# Fitting a minibinder to 5-formyltetrahydrofolate cyclo-ligase

How can a small protein cover oily side chains when charged ones lie right beside them? Burying a nonpolar surface is generally favorable, but taking water away from a charge is costly unless a partner replaces it. This mostly helical site on 5-formyltetrahydrofolate cyclo-ligase from Ligilactobacillus poses that problem, mixing aromatic rings and leucines with lysines and acidic residues.

The target sequence is: MSMNKKEFRKNQIQKLQKLSKTWEKKLDELNLYKELFKTTEWEKADNVAITLSEDFELDTFPIISTAQQQNKKVLVPKTFPNRMMEFVELTPDVKIVRTKFGVLEPESENYVNKENIDLIIVPGLAFAENGARLGFGGGFYDKYLSDYRGNKVALVDRSRYFQEPQWDVDSFDIYITNQIRI

The starting minibinder has 71 residues: MTNKEKFESFSEKDQKFTLKLLSVLGSNLPNPDVTEESLVEIVKEMAKESKKKKQIVELFKSVYREFMYTN

Predicted starting complex, target first:
């Protein structure tokens, strides 16, 4: 019954694109933010890593804005060859550019050591009850999180939740068991 | 008419704009210094060029109250 990851991603992206402008998605997002902000992991975090969302992705900008209002440092990803990823602090003077792969990234080299990141909000196209996560295909978070020992959480709306993985899970795929669901 | 039905009655342009306004609510959920009145004034200013300003502002108020007073 499981589908290879490439085929599943294509189908899931099409589904998420269809849902991206709906009333239900926005309300799910608002409820997910509310639940995130109540968690101990959020309350205690000073350095929060999060993506700059686009299109059909869960909208991360309200989370970024809230972190800044609460005087937390917001850390956003920058990618490098060989599936390497680092986080840099997002400040008003940091310029955001679009890479040749179409991803928004900071033009800053103020990297934050993985050990100093208190909470990572982990993106994904799909999440399963057992923690299995389907990413966008690059393996960046899987590699980065392999030796990350801090808190990580996924915000999982109804369109990205599955009782069991419907895709082939690889041995190197990370699991995210701390899921906020609505 | 439900809030969803009101939203869906808007044009595609007004729907996209309404979703952006609801993100303002999301940005201010835990902020004790922000009142309903102050958010509504921000939303009114953002919506001032919309032919549906009144309906969009009333929908925003309804969602705000639902999130802040019943949750």

All structures and outcomes here come from computational prediction, and none is measured in an assay. Each trial makes replacements in the binder and is compared with the baseline, the best design so far.

## The outer helices

What happens on changing phenylalanine 7 to glutamate in the binder's first helix? The modelled interface deteriorates sharply. Phe7 rests against target Trp23, whereas the variant cannot be placed on the target with confidence. A charged carboxylate is probably a poor substitute for a ring against tryptophan's broad face.

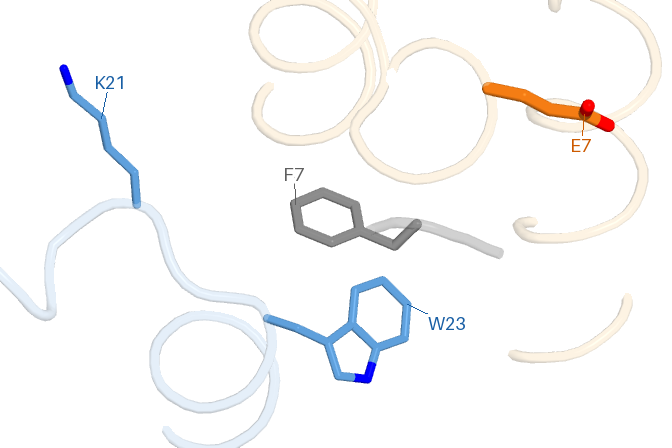
Phenylalanine 7 to glutamate is overlaid on the baseline pose near target Lys21 and Trp23, with the old side chain gray, the new one orange and target residues blue. In every panel, a dashed line is a polar contact in that particular model; the description keeps to bonds found in a majority of the models.

How does changing phenylalanine 67 to methionine, in helix 4, compare? It is predicted to strengthen binding and becomes the baseline. Both side chains lie against target Leu30 and Asn31, and a backbone hydrogen bond to target Lys34 persists. These contacts do not explain the gain, though flexible methionine may fit more easily than a rigid ring.

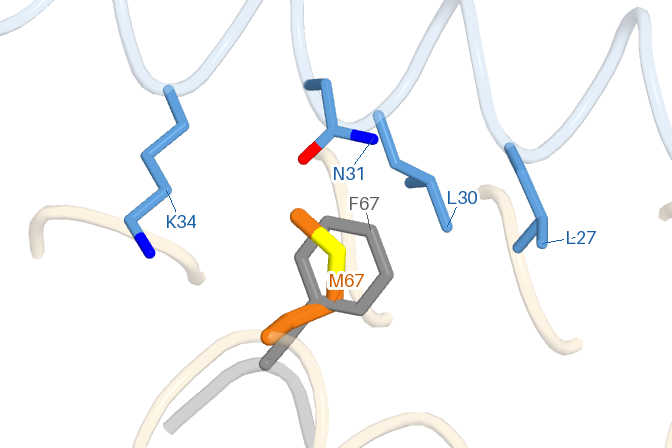
Phenylalanine 67 to methionine is shown with target Leu27, Leu30, Asn31 and Lys34.

## Helix 2 and its neighbors

What if lysine 16 to aspartate, in helix 2, accompanies methionine 67 to isoleucine? The modelled interface improves, and both replacements carry forward. Binder Lys16 holds a positive charge near target Lys21, while Asp16 makes a salt bridge there. Ile67 keeps the contacts with target Leu30 and Lys34 but leaves Asn31, and binder Leu29 gains packing against target Phe37. Turning repulsion into attraction plausibly helps, but neither replacement can be credited alone.

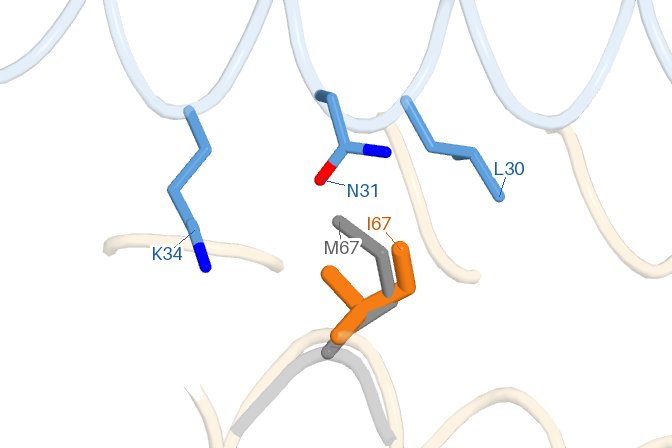
Methionine 67 to isoleucine appears beside target Leu30, Asn31 and Lys34.

How does the binder respond to leucine 19 to glutamine in helix 2, plus asparagine 31 to serine in the following loop? The pair is predicted to weaken binding and is dropped. Gln19 retains leucine's packing against target Lys21 and Lys26 and adds a hydrogen bond to the Lys21 backbone. Ser31 hydrogen-bonds to target Gln69, which the asparagine only grazes. The new bonds may not repay the cost of burying polar groups, although the two effects cannot be separated.

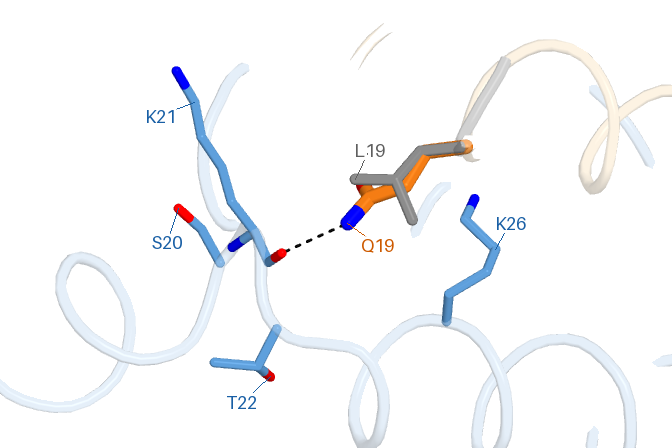
Leucine 19 to glutamine is drawn with target Ser20, Lys21, Thr22 and Lys26.

Does the length of an acidic side chain matter when aspartate 16 to glutamate comes with glutamate 49 to aspartate? Predicted binding is about the same, so the baseline stands. Glu16 preserves the salt bridge to target Lys21 and adds packing there, while loop position 49 makes no lasting target contact in either form. Either acid appears able to serve at position 16.

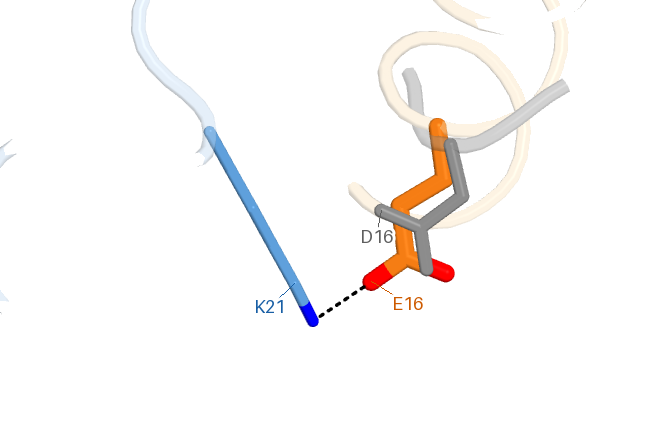
Aspartate 16 to glutamate is shown beside target Lys21.

Back in helix 1, what follows from phenylalanine 7 to aspartate? This is predicted to destabilize the complex severely. In place of a ring seated on target Trp23, the variant offers a short acid, and no reliable pose emerges. As with glutamate, lost nonpolar surface and added charge are likely causes.

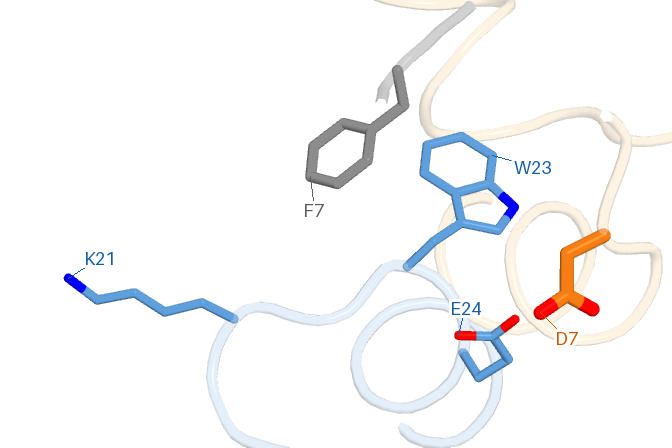
Phenylalanine 7 to aspartate is overlaid on the baseline pose with target Lys21, Trp23 and Glu24.

What does an extra methyl group do in helix 2, through serine 23 to threonine? The modelled interface holds about level, and serine stays. Ser23 hydrogen-bonds to target Lys26 and Asp59; threonine keeps the former bond and trades the latter for packing against target Pro62. Binder Ser27 also loses its backbone hydrogen bond to target Thr66. The gain and losses may roughly cancel.

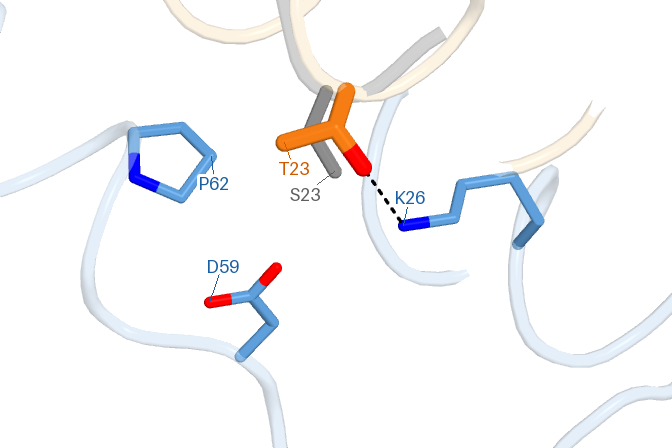
Serine 23 to threonine appears with target Lys26, Asp59 and Pro62.

## Helices 1 and 4 together

What comes of pairing phenylalanine 7 to serine with isoleucine 67 to threonine? The combination is predicted to impair binding greatly. The baseline residues cover target Trp23 and Leu30, respectively, but the variant has no dependable pose to inspect. Small hydroxyl-bearing side chains probably cover these surfaces poorly, though each one's share of the loss is unknown.

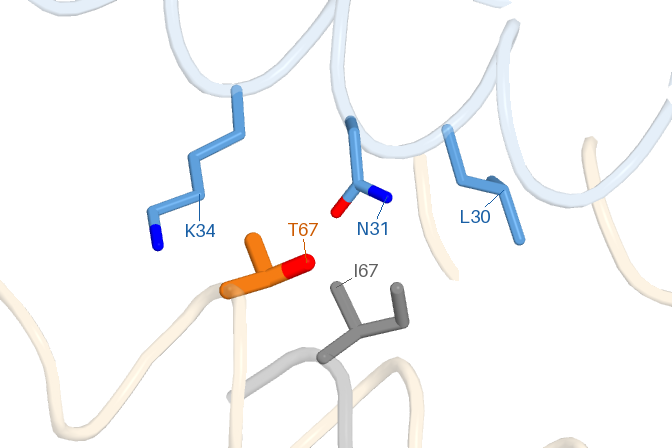
Isoleucine 67 to threonine is drawn with target Leu30, Asn31 and Lys34.

And phenylalanine 7 to leucine, combined with valine 63 to arginine? The modelled interface deteriorates steeply, leaving the baseline in place. Binder Phe7 and Val63 both press against target Trp23, and the variant's placement is uncertain. Leucine remains nonpolar, while arginine brings bulk and charge to that cluster. Arginine is thus a reasonable suspect, but this trial cannot show that leucine is tolerated.

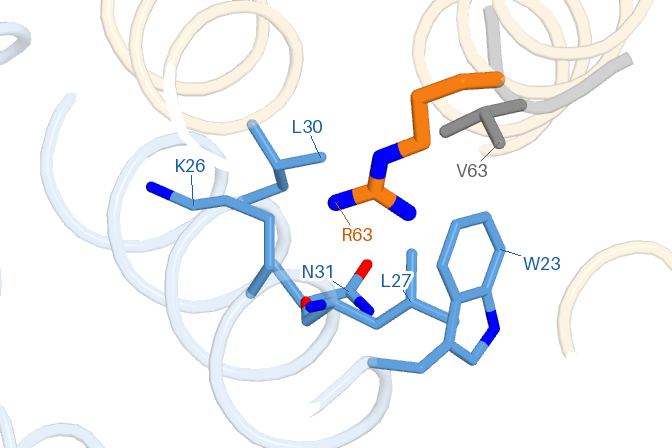
Valine 63 to arginine is overlaid on the baseline pose among target Trp23, Lys26, Leu27, Leu30 and Asn31.

## The central loop and nearby helices

How does leucine 29 to aspartate fare in the loop after helix 2? It is predicted to weaken binding. Leu29 lies against target Tyr33, Lys34 and Phe37, whereas Asp29 meets target Gln69 through packing and a backbone hydrogen bond. The loop's other contacts shift too: binder Pro30 leaves target Phe37 and Thr66, and binder Asn28 takes up contacts with both and with Gln70. The new arrangement apparently fails to make up for the lost nonpolar cover.

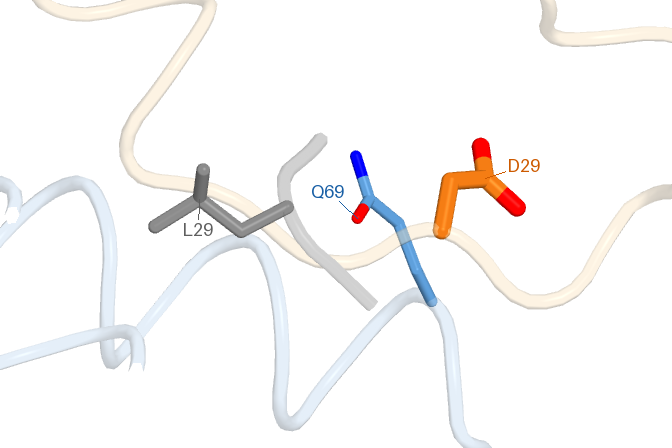
Leucine 29 to aspartate is shown near target Gln69, with the old binder overlaid on the new pose.

What about isoleucine 67 to tyrosine in helix 4? The replacement is predicted to destabilize the complex markedly. Tyrosine reaches target Leu27 and hydrogen-bonds to target Asn31, but gives up isoleucine's packing against Leu30. Binder Leu29 also loses target Tyr33 and Phe37. Since methionine outranks phenylalanine here as well, a bulky ring may disturb how the binder sits.

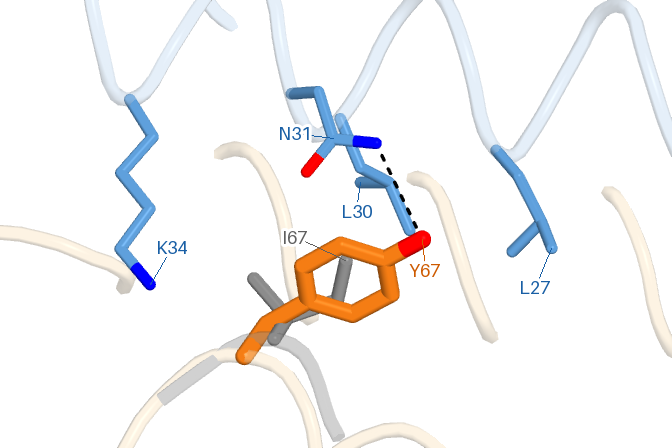
Isoleucine 67 to tyrosine appears among target Leu27, Leu30, Asn31 and Lys34.

In the loop again, what is the effect of proline 30 to isoleucine? It is predicted to stabilize the complex and joins the baseline. Both residues contact target Phe37 and Thr66, and binder Ser27 loses its backbone hydrogen bond to Thr66. The contacts alone do not account for the improvement; isoleucine may cover the ring better or free the backbone from proline's constraint.

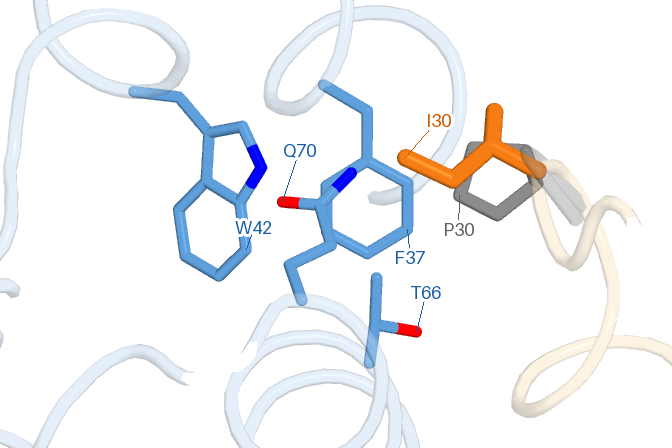
Proline 30 to isoleucine is drawn with target Phe37, Trp42, Thr66 and Gln70.

What happens when glycine 26 to leucine adds a side chain to helix 2? The modelled interface deteriorates badly. Gly26 only brushes target Leu30, Tyr33, Phe37, Pro62 and Thr66. Leucine packs against Tyr33 and Pro62, but binder Leu29 loses Tyr33, and binder Ser23 and Ser27 lose hydrogen bonds to target Asp59 and Gln69, respectively. The added bulk probably prevents the helix from approaching closely.

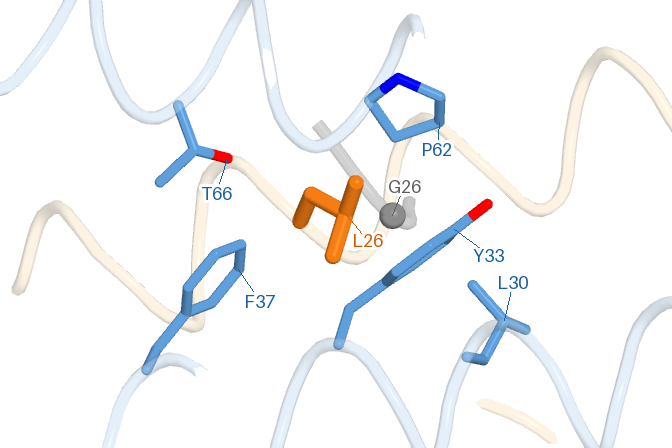
Glycine 26 to leucine is shown among target Leu30, Tyr33, Phe37, Pro62 and Thr66.

## The tail and the end of helix 2

Does asparagine 71 to glutamate, at the binder's C terminus, make a difference? Predicted binding hardly changes, and asparagine is retained. Asn71 only skims target Lys34 in this baseline, and glutamate is similarly loose against target Lys34 and Lys38. Opposite charges presumably offer little when contact is so slight.

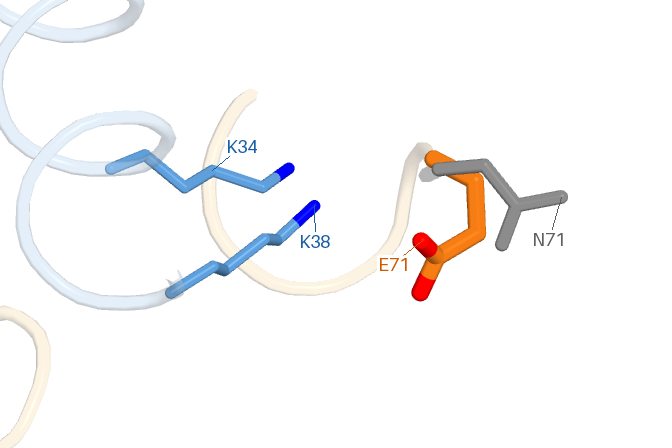
Asparagine 71 to glutamate appears near target Lys34 and Lys38.

How does helix 2 take glycine 26 to valine together with serine 27 to histidine? The pair is predicted to impair binding severely. Val26 presses on target Leu30, Tyr33 and Pro62, while His27 exchanges a backbone hydrogen bond to target Gln69 for packing against Thr66 and Gln69. Binder Ser23 loses target Asp59, and binder Leu29 loses target Tyr33 and Lys34. The resemblance to the Leu26 variant suggests crowding, though histidine may contribute.

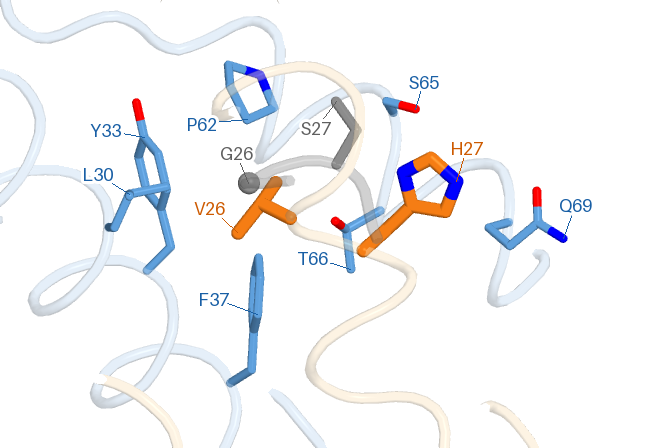
Glycine 26 to valine and serine 27 to histidine are drawn with target Leu30, Tyr33, Phe37, Pro62, Ser65, Thr66 and Gln69.

What does trimming threonine 70 to serine do in the tail? The modelled interface is essentially unchanged, so the baseline keeps threonine. Both residues make a backbone hydrogen bond to target Lys34, which should not depend on the methyl group.

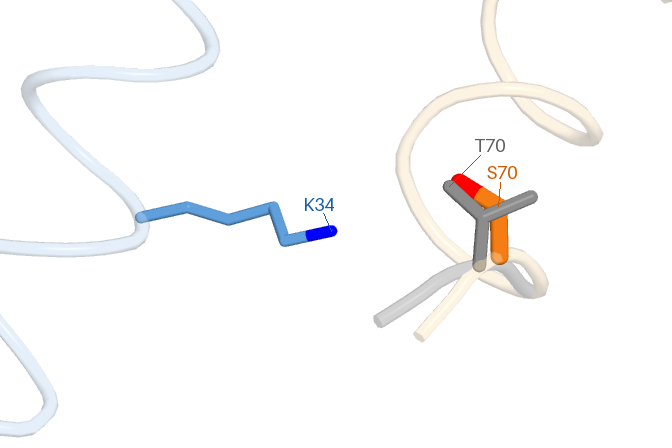
Threonine 70 to serine is shown beside target Lys34.

## The interface as a whole

The best design in the series is: MTNKEKFESFSEKDQDFTLKLLSVLGSNLINPDVTEESLVEIVKEMAKESKKKKQIVELFKSVYREIMYTN

It differs from the start by Asp16, Ile30 and Ile67. Its interface is confidently modelled, and together these replacements are predicted to improve binding greatly.

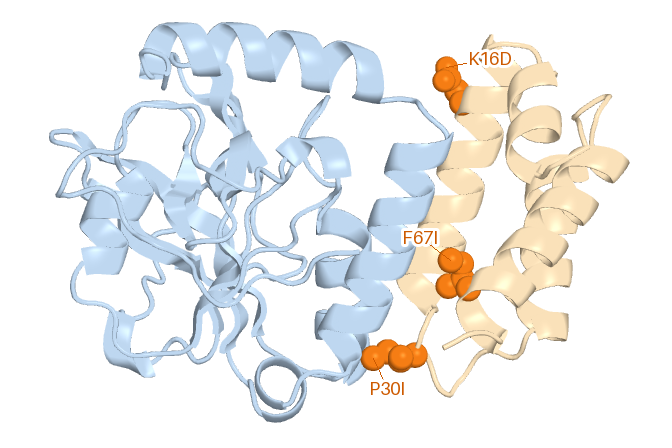
The final complex shows the target in pale blue and the binder in pale orange, with side chains that differ from the start as orange spheres.

The predictions favor nonpolar cover for target Trp23, supplied by binder Phe7 alongside Leu22, Leu59 and Val63. Every variant lacking Phe7 ranks far lower, though only the acidic replacements are tested alone. Against target Leu30, they favor methionine or isoleucine at binder position 67 over an aromatic ring. Around target Tyr33 and Phe37, they favor a hydrophobic binder loop bearing Leu29 and Ile30.

Near target Lys21, the favored designs have an acid at binder position 16 and keep Leu19. Serine or threonine at binder position 23 supplies a hydrogen bond to target Lys26, and the tail tolerates the replacements tried. The predictions argue against acids at binder positions 7 and 29, against adding bulk at Gly26, and against giving up nonpolar packing merely to gain a hydrogen bond.